# Nanobody variants against Vibrio vulnificus ribonuclease P protein

The starting design is a nanobody modelled across helices, strands and loops of the ribonuclease P protein component from Vibrio vulnificus. All structures and binding effects here are computed, not measured.

Target: MNTYAFNRELRLLTPEHYQNVFQQAHRAGSPHFTIIARNNNLSHPRLGLAVPKKQIKTAVGRNRFKRLARESFRNTQHQLPNKDFVVIAKKSAQDLSNEELFKLFDKLWHRLSRPSRG

Starting design: EVQLLESGGGEVQPGGSLRLSCAASGFTLSDYFMSWYRQAPGKQREWVSVIVDVDIILYAESVKGRFTISRDNAKNTLYLQMSSLRAEDTAVYYCVRLQIPPVDDSKGYSDYWGQGTLVTVKP

A model of the two together, with the target as the first chain:
């Protein structure tokens, strides 16, 4: 029963969820955005988003980035390891097309899905 | 060469305040995730706070509302303003530069740690 919905249980919802990732995160990035991740004790991945107003100044722009990040995560979720992921947007992300963003997300998901030794 | 030099530690009474500084050289501080960690005697290192390269700030729950991380880009210096200090805040405090590897996965990475500065909150 694979679904591609982005249910509430797939979200980082509390400050404690975000703090836990930052304490000991695996990290990968580009000039446009960074993804950090930490193993969780769940049977599925989770997603958190950080899209600062200082970086993307319009609500339309921030909502577009959030929607594309959620869509990429939702469509990749069954291939992702059981990690908590935080996507952190930079200003230049708004200059990319939807296709360019999805390709970059796919590269970063793959980078962060490799097993770490130990 | 990258260097991180912490200062501002010392002894303080409970309820008191201290400001820690971390002077960075060999890189532009605002281009990186910068963090404070601490290690109390006989304990593991504990994350305290982070300021990311896009000015997102997070705190450990134990210090939220009492500590403030900031940076001065002109001085290339990271700060930790500590207030309402408690005995459990006694630790060596470390300034840490967190590395973000590029997407091409060309190299491993390691974080860069300062030497630490001791904060003692008297009983």
């Amino acid at each position: 029963m694979n679904t591609y919905a982005f249910n509430r249980e797939l979200r980082l919802l509390t400050p404690e969820h975000y703090q836990n990732v930052f304490q000991q995160a695996h990290r990968a990035g580009s000039p446009h955005f960074t993804i950090i991740a930490r193993n969780n004790n769940l049977s599925h991945p989770r997603l958190g988003l950080a899209v600062p107003k200082k970086q993307i100044k319009t609500a339309v722009g921030r909502n577009r980035f959030k929607r594309l990040a959620r869509e990429s995560f939702r469509n990749t979720q069954h291939q992702l390891p059981n990690k908590d992921f935080v996507v952190i947007a930079k200003k230049s992300a708004q200059d990319l097309s939807n296709e360019e963003l999805f390709k970059l997300f796919d590269k970063l998901w793959h980078r962060l899905s490799r097993p770490s030794r130990g | 060469e990258v260097q991180l030099l912490e200062s501002g530690g010392g002894e303080v009474q409970p309820g008191g305040s201290l400001r820690l500084s971390c002077a960075a050289s060999g890189f532009t501080l605002s281009d990186y995730f910068m963090s404070w960690y601490r290690q109390a005697p006989g304990k593991q290192r504990e994350w305290v706070s982070v300021i990311v390269d896009v000015d997102i700030i997070l705190y450990a729950e134990s210090v939220k509302g009492r500590f403030t991380i900031s940076r001065d880009n002109a001085k290339n210096t990271l700060y930790l303003q500590m207030s309402s200090l408690r005995a459990e805040d006694t630790a060596v405090y470390y300034c840490v530069r967190l590395q973000i590897p590029p997407v091409d996965d060309s190299k491993g990475y390691s974080d860069y740690w300062g030497q630490g500065t001791l904060v003692t909150v008297k009983p």

Numbering runs sequentially along each chain, without an antibody scheme. The binder's CDR2 covers target Phe22 and Pro52 and forms salt bridges with target Lys54 and Lys90. Its CDR3 follows the target strand from Arg27 to Gly29 and reaches Leu108 on a helix. Every replacement is made in the binder's parent sequence, the best design so far.

1. Problem: Tyrosine 59 grazes target Gln19, and aspartate 105 grazes target Arg111. What follows from changing tyrosine 59 to threonine and aspartate 105 to valine? Solution: Predicted affinity falls sharply. No reliable pose emerges, so contacts cannot explain the loss.

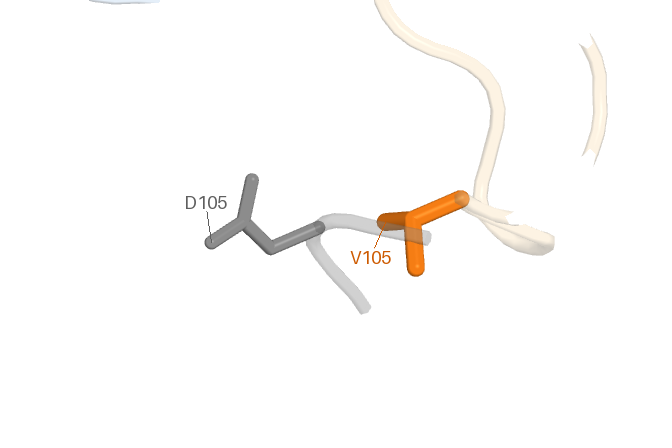
Aspartate 105 to valine, with the old binder overlaid on the new pose, the old side chain gray and the new orange; target residues, otherwise blue, are out of range. Throughout, dashed lines are the polar contacts of just the one model drawn; the discussion ignores those that don't recur across predictions.

2. Problem: Valine 52 in CDR2 rests against target Phe22. What does valine 52 to asparagine do? Solution: Predicted affinity is about unchanged, and the parent stays. Asparagine only brushes target Phe22 and Ile88, but binder Phe33 and Ile56 now contact Phe22, perhaps compensating.

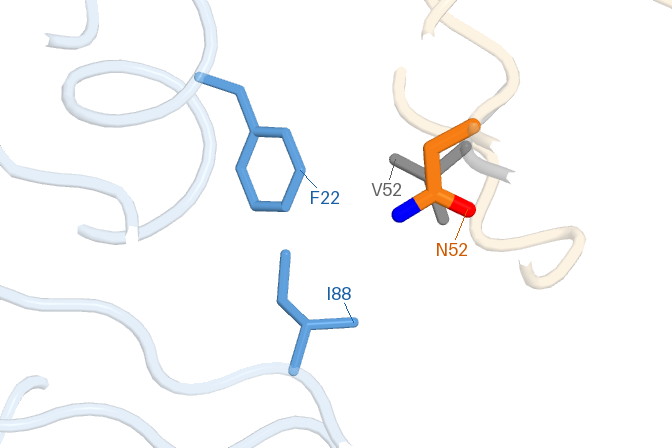
Valine 52 to asparagine, with target Phe22 and Ile88.

3. Problem: Tyrosine 109 in CDR3 has no lasting target contact. Does tyrosine 109 to leucine matter? Solution: The variant is predicted to bind more weakly. Contacts rearrange in CDR2, where Asp53 loses its salt bridge to target Lys90. The tyrosine may support the binding loops indirectly.

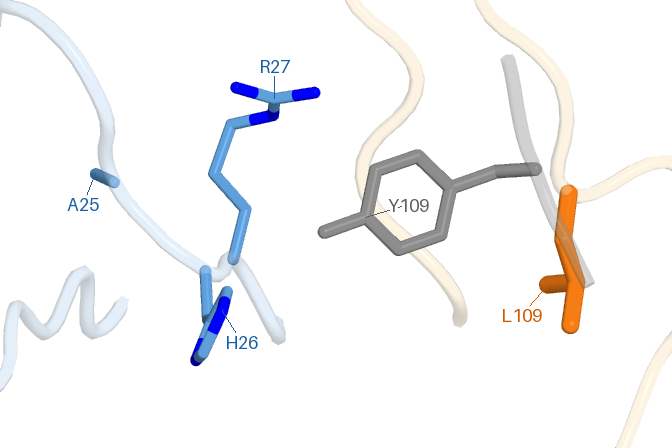
Tyrosine 109 to leucine, with target Ala25, His26 and Arg27.

4. Problem: Binder Asp55 pairs with target Lys54, Leu58 meets target Phe22, Asp105 skims target Arg111, and Tyr109 lacks a steady partner. What about aspartate 55 to tyrosine, leucine 58 to valine, aspartate 105 to tyrosine and tyrosine 109 to isoleucine? Solution: The predicted effect is strongly negative. The binder's placement becomes uncertain, and no single replacement can be blamed.

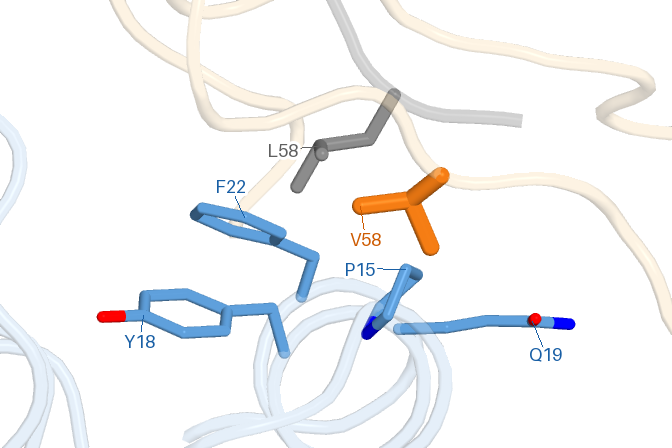
Leucine 58 to valine, with target Pro15, Tyr18, Gln19 and Phe22.

5. Problem: How does tyrosine 109 to proline fare, at that same noncontacting position? Solution: Predicted affinity decreases greatly, leaving no dependable pose. Proline removes the aromatic ring and restricts the backbone, which may distort CDR3.

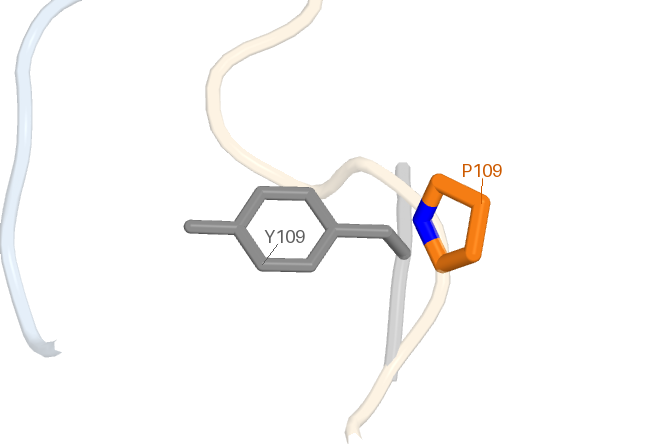
Tyrosine 109 to proline, overlaid, with no target residue in range.

6. Problem: Binder Ile56 touches target Pro52, Gln99 hydrogen-bonds to target Arg27, Val103 meets target Gly29 and Leu108, and Gly108 has no steady contact. What comes of isoleucine 56 to phenylalanine, glutamine 99 to asparagine, valine 103 to aspartate and glycine 108 to arginine? Solution: The predicted effect is neutral, so the parent remains. In a shifted pose, Phe56 reaches target Tyr18, Phe22 and Ala50, while Asp103 trades valine's contacts for a salt bridge to target Lys107 and a hydrogen bond to Arg111. Gains and losses may cancel.

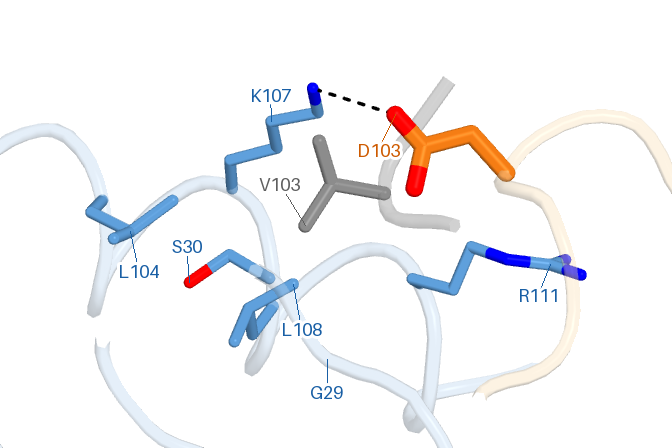
Valine 103 to aspartate, with target Gly29, Lys107, Leu108 and Arg111.

7. Problem: Tyrosine 59 in CDR2 lightly touches target Gln19. What does tyrosine 59 to threonine do alone? Solution: Predicted affinity holds roughly steady, and the replacement is not kept. Thr59 makes a backbone hydrogen bond to Gln19. The loss in variant 1 therefore probably depended on binder Val105.

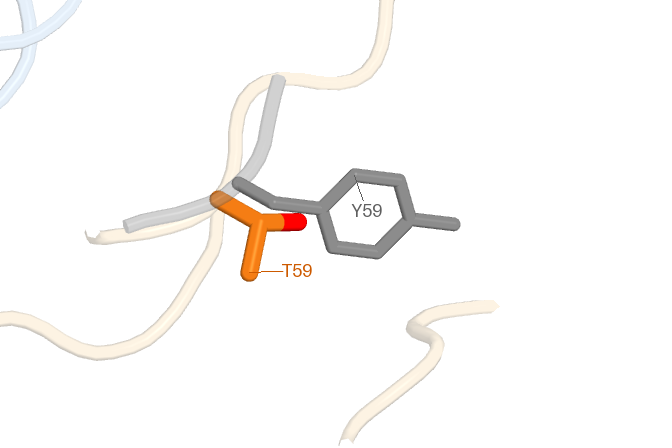
Tyrosine 59 to threonine, with no target residue near enough to draw.

8. Problem: In CDR3, Leu98 and Ile100 lie against target Arg27, while Pro102 and Asp105 graze target Arg111. What results from leucine 98 to tryptophan, isoleucine 100 to methionine, proline 102 to threonine and aspartate 105 to glutamine? Solution: The set is expected to reduce affinity severely. No convincing complex forms; added bulk or a looser loop could be responsible.

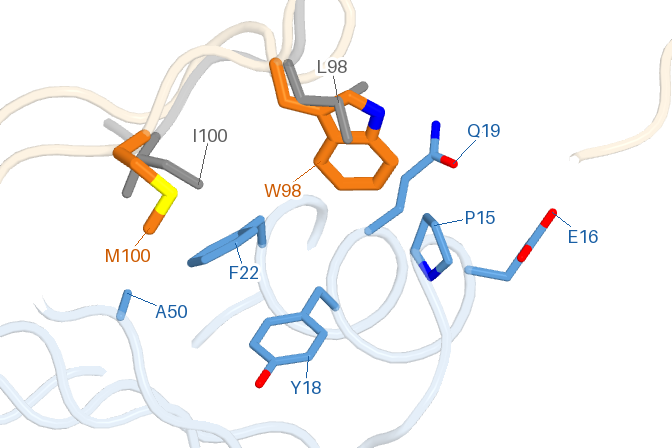
Isoleucine 100 to methionine and leucine 98 to tryptophan, overlaid, with target Tyr18, Gln19 and Phe22.

9. Problem: Aspartate 105 only just reaches target Arg111. What does aspartate 105 to serine do? Solution: Predicted affinity rises, and this variant becomes the parent sequence. Ser105 makes a backbone hydrogen bond to Arg111. A small polar residue probably lets the loop settle against this helix.

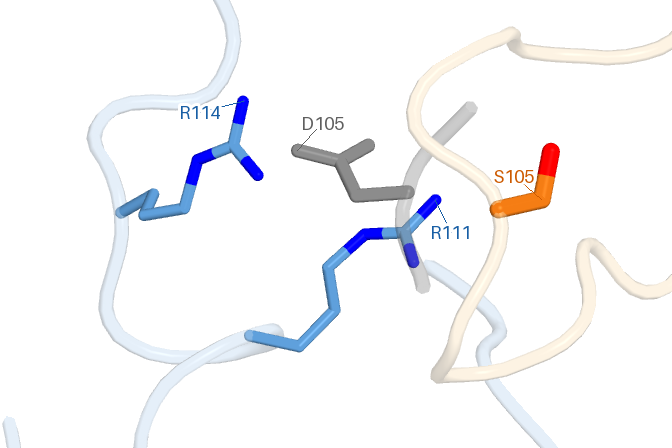
Aspartate 105 to serine, with target Arg111 and Arg114.

10. Problem: Proline 101 in CDR3 pairs its backbone with target Gly29. What about proline 101 to tyrosine? Solution: The predicted effect is negative. Tyr101 adds a backbone bond to target Arg27 and touches Ala28 and Arg111, but binder Ser105 loses its hydrogen bond. This parent's loop may accommodate the ring poorly.

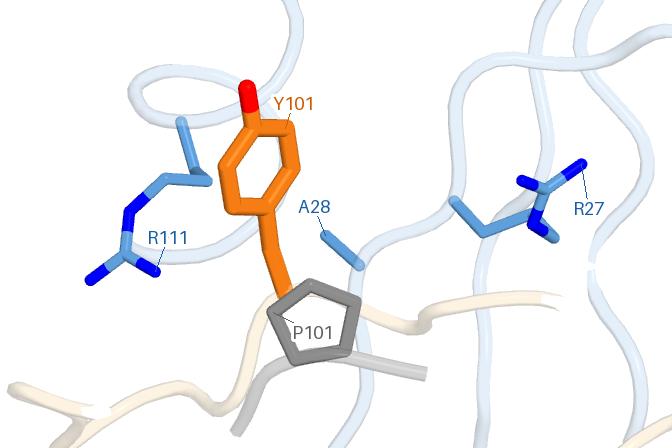
Proline 101 to tyrosine, with target Arg27, Ala28 and Arg111.

11. Problem: Binder Gln99 and Pro101 hydrogen-bond to target Arg27 and Gly29, respectively. How do glutamine 99 to asparagine and proline 101 to tyrosine fare together? Solution: The variant is predicted to bind far more weakly. Without a trustworthy pose, the cause is unclear.

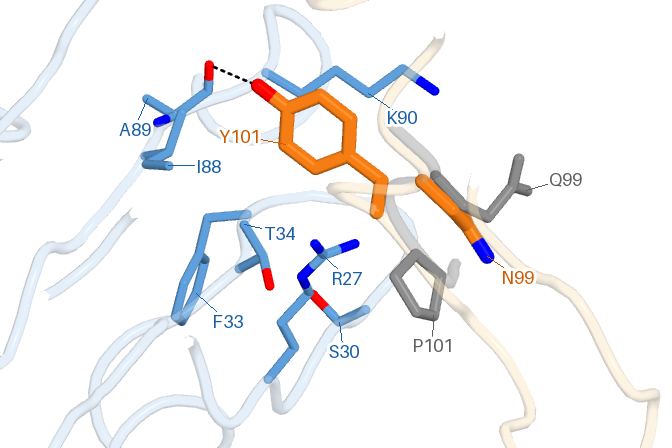
Proline 101 to tyrosine and glutamine 99 to asparagine, overlaid, with target Arg27, Thr34 and Ile88.

12. Problem: In CDR2, Asp53 forms a salt bridge with target Lys90, and Ile56 touches target Pro52. What follows from aspartate 53 to leucine and isoleucine 56 to tyrosine? Solution: Predicted affinity decreases. Leu53 meets target Pro52, Gln55 and Ile88, while Tyr56 meets target Phe22 and Ala50. This packing may not repay the lost charge pair.

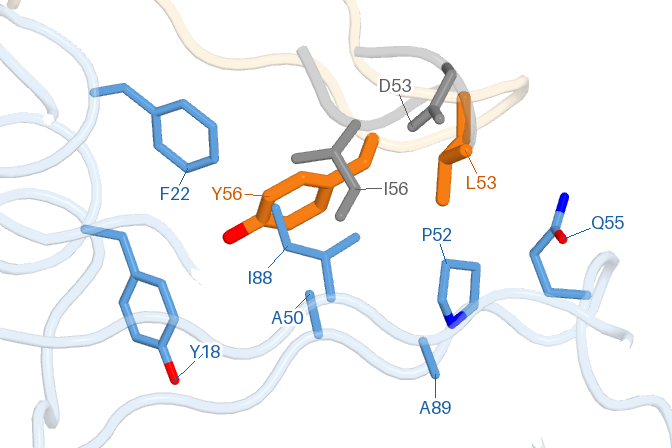
Isoleucine 56 to tyrosine and aspartate 53 to leucine, with target Phe22, Ala50, Pro52 and Ile88.

13. Problem: Binder Asp53 and Asp104 pair with target Lys90 and Lys107, while Pro101 and Val103 bond to target Gly29. What about aspartate 53 to tyrosine, proline 101 to aspartate, valine 103 to aspartate and aspartate 104 to glutamine? Solution: These are expected to reduce affinity. Asp103 forms salt bridges with target Lys107 and Arg111 but leaves Gly29 and Leu108, and both earlier charge pairs vanish. The new charges apparently cannot offset those losses.

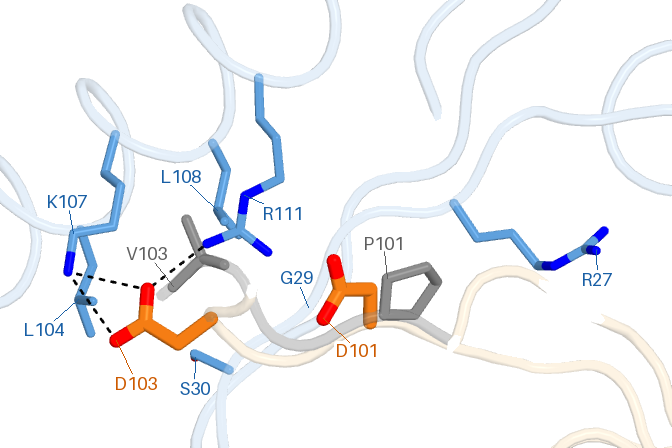
Valine 103 to aspartate and proline 101 to aspartate, with target Gly29, Lys107 and Arg111.

14. Problem: Binder Val52 touches target Phe22, Gln99 and Pro102 bond to target Arg27 and Arg111, and Gly108 lacks a steady partner. What comes of valine 52 to threonine, glutamine 99 to asparagine, proline 102 to glycine and glycine 108 to arginine? Solution: Predicted affinity falls steeply, and the pose is unresolved. Glycine at 102 might loosen CDR3, though its effect is not isolated.

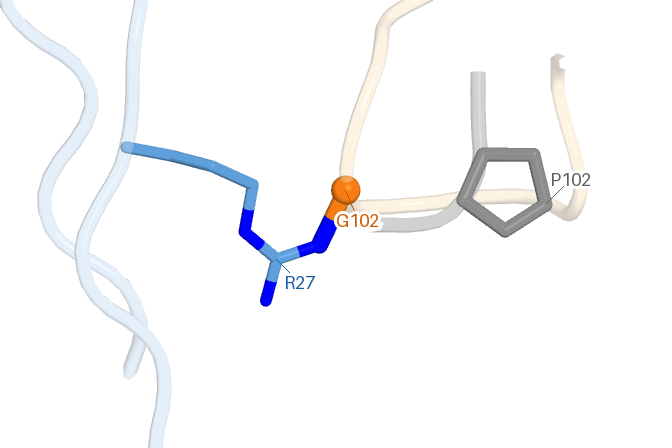
Proline 102 to glycine, overlaid, with target Arg27.

15. Problem: Glutamine 99 makes a backbone hydrogen bond to target Arg27. What does glutamine 99 to asparagine do alone? Solution: The predicted effect is probably negative. The bond survives the shorter side chain, so the contacts offer no clear reason.

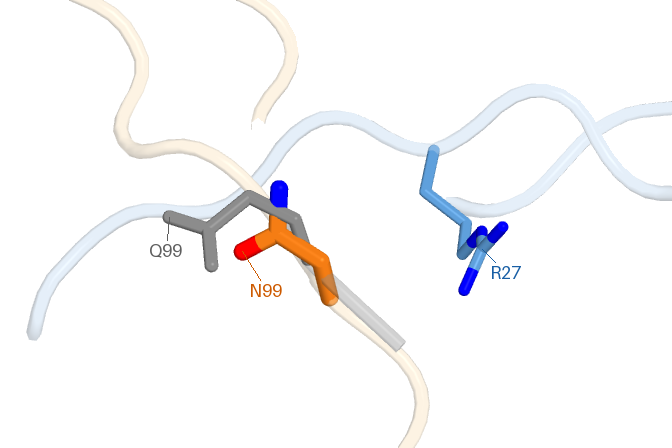
Glutamine 99 to asparagine, with target Arg27.

16. Problem: In this parent, Asp55 has no lasting contact, and Pro102 makes a backbone bond to target Arg111. What results from aspartate 55 to glutamate and proline 102 to aspartate? Solution: Predicted affinity increases, and both replacements enter the parent sequence. Glu55 touches target Pro52 and bonds to the backbone of target Lys53, while Asp102 retains the Arg111 bond. Longer reach or extra negative charge near a basic surface could contribute.

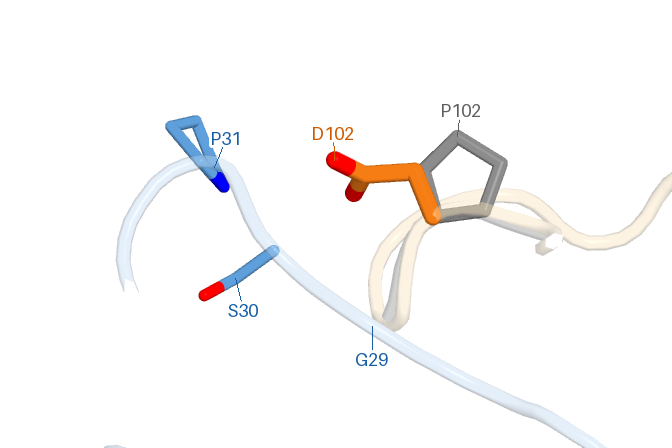
Proline 102 to aspartate, with target Gly29, Ser30 and Pro31.

17. Problem: Binder Val52 touches target Phe22, while Gln99, Pro101 and Asp102 bond to target Arg27, Gly29 and Arg111, respectively. What about valine 52 to threonine, glutamine 99 to asparagine, proline 101 to tyrosine and aspartate 102 to proline? Solution: The variant is predicted to bind much more tightly and becomes the parent sequence. Tyr101 pairs with the backbones of target Arg27 and Gly29 and lies against Arg111; the other three positions keep their contacts. The same CDR3 fared badly in variant 11, so Thr52, Glu55 or both may help seat it.

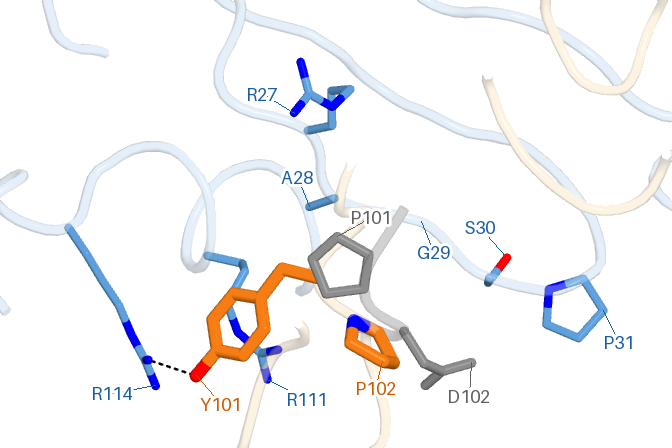
Proline 101 to tyrosine and aspartate 102 to proline, with target Arg27, Gly29 and Arg111.

18. Problem: Valine 103 bonds to target Gly29 and Arg111 and nestles among Ser30, Leu104, Lys107 and Leu108. What does valine 103 to methionine do? Solution: Predicted affinity decreases sharply. Methionine keeps only target Lys107 and Leu108 and loses both backbone bonds. Its longer chain probably pushes this part of the loop off the strand.

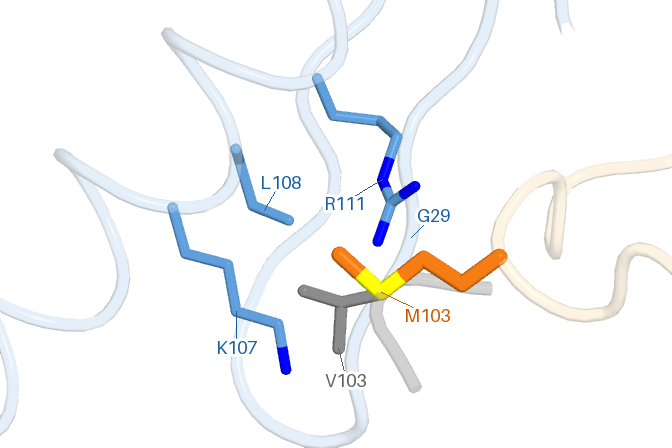
Valine 103 to methionine, overlaid, with target Gly29, Lys107, Leu108 and Arg111.

19. Problem: Tyrosine 101 bonds to target Arg27 and Gly29 and leans on Arg111. How does tyrosine 101 to lysine fare? Solution: The predicted effect is strongly negative. The binder shifts, with Lys101 bonding to the backbones of target Ala25 and Arg27 and touching His26. A positive charge likely suits the nearby arginines less well than an aromatic ring.

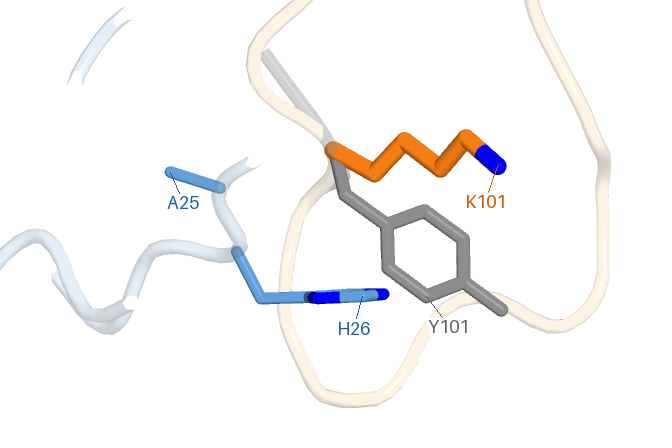
Tyrosine 101 to lysine, overlaid, with target Ala25 and His26.

The best design is variant 17, predicted to bind far more tightly than the start. It carries valine 52 to threonine, aspartate 55 to glutamate, glutamine 99 to asparagine, proline 101 to tyrosine and aspartate 105 to serine.

Final design: EVQLLESGGGEVQPGGSLRLSCAASGFTLSDYFMSWYRQAPGKQREWVSVITDVEIILYAESVKGRFTISRDNAKNTLYLQMSSLRAEDTAVYYCVRLNIYPVDSSKGYSDYWGQGTLVTVKP

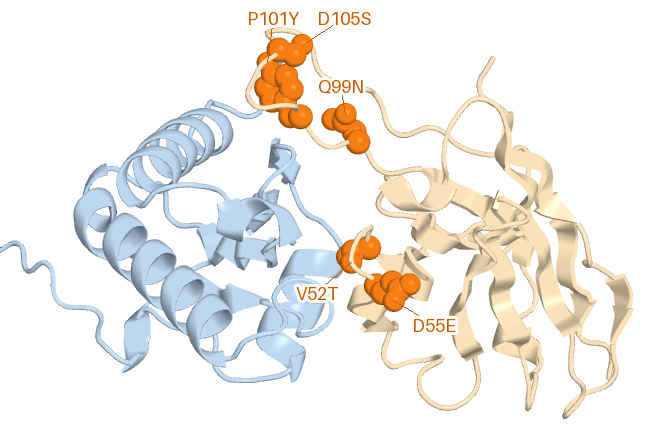
The final complex, target pale blue and binder pale orange, with side chains that differ from the start as orange spheres.

The predictions favor a CDR3 whose backbone pairs with target Arg27 and Gly29. That loop does best with compact valine at 103 against the target helix, small polar serine at 105, and tyrosine at 101 followed by proline. Tyr101 and Asn99 are favored only in the combination that includes Thr52 and Glu55.

In CDR2, the favored arrangement surrounds target Phe22 with Thr52 and hydrophobic Val50, Ile56 and Leu58, while acidic residues at 53 and 55 meet target Lys90 and Lys54. The predictions argue against lysine at 101, methionine at 103 and probably valine at 105. They also favor leaving binder Tyr109 in place, even though it has no steady target contact.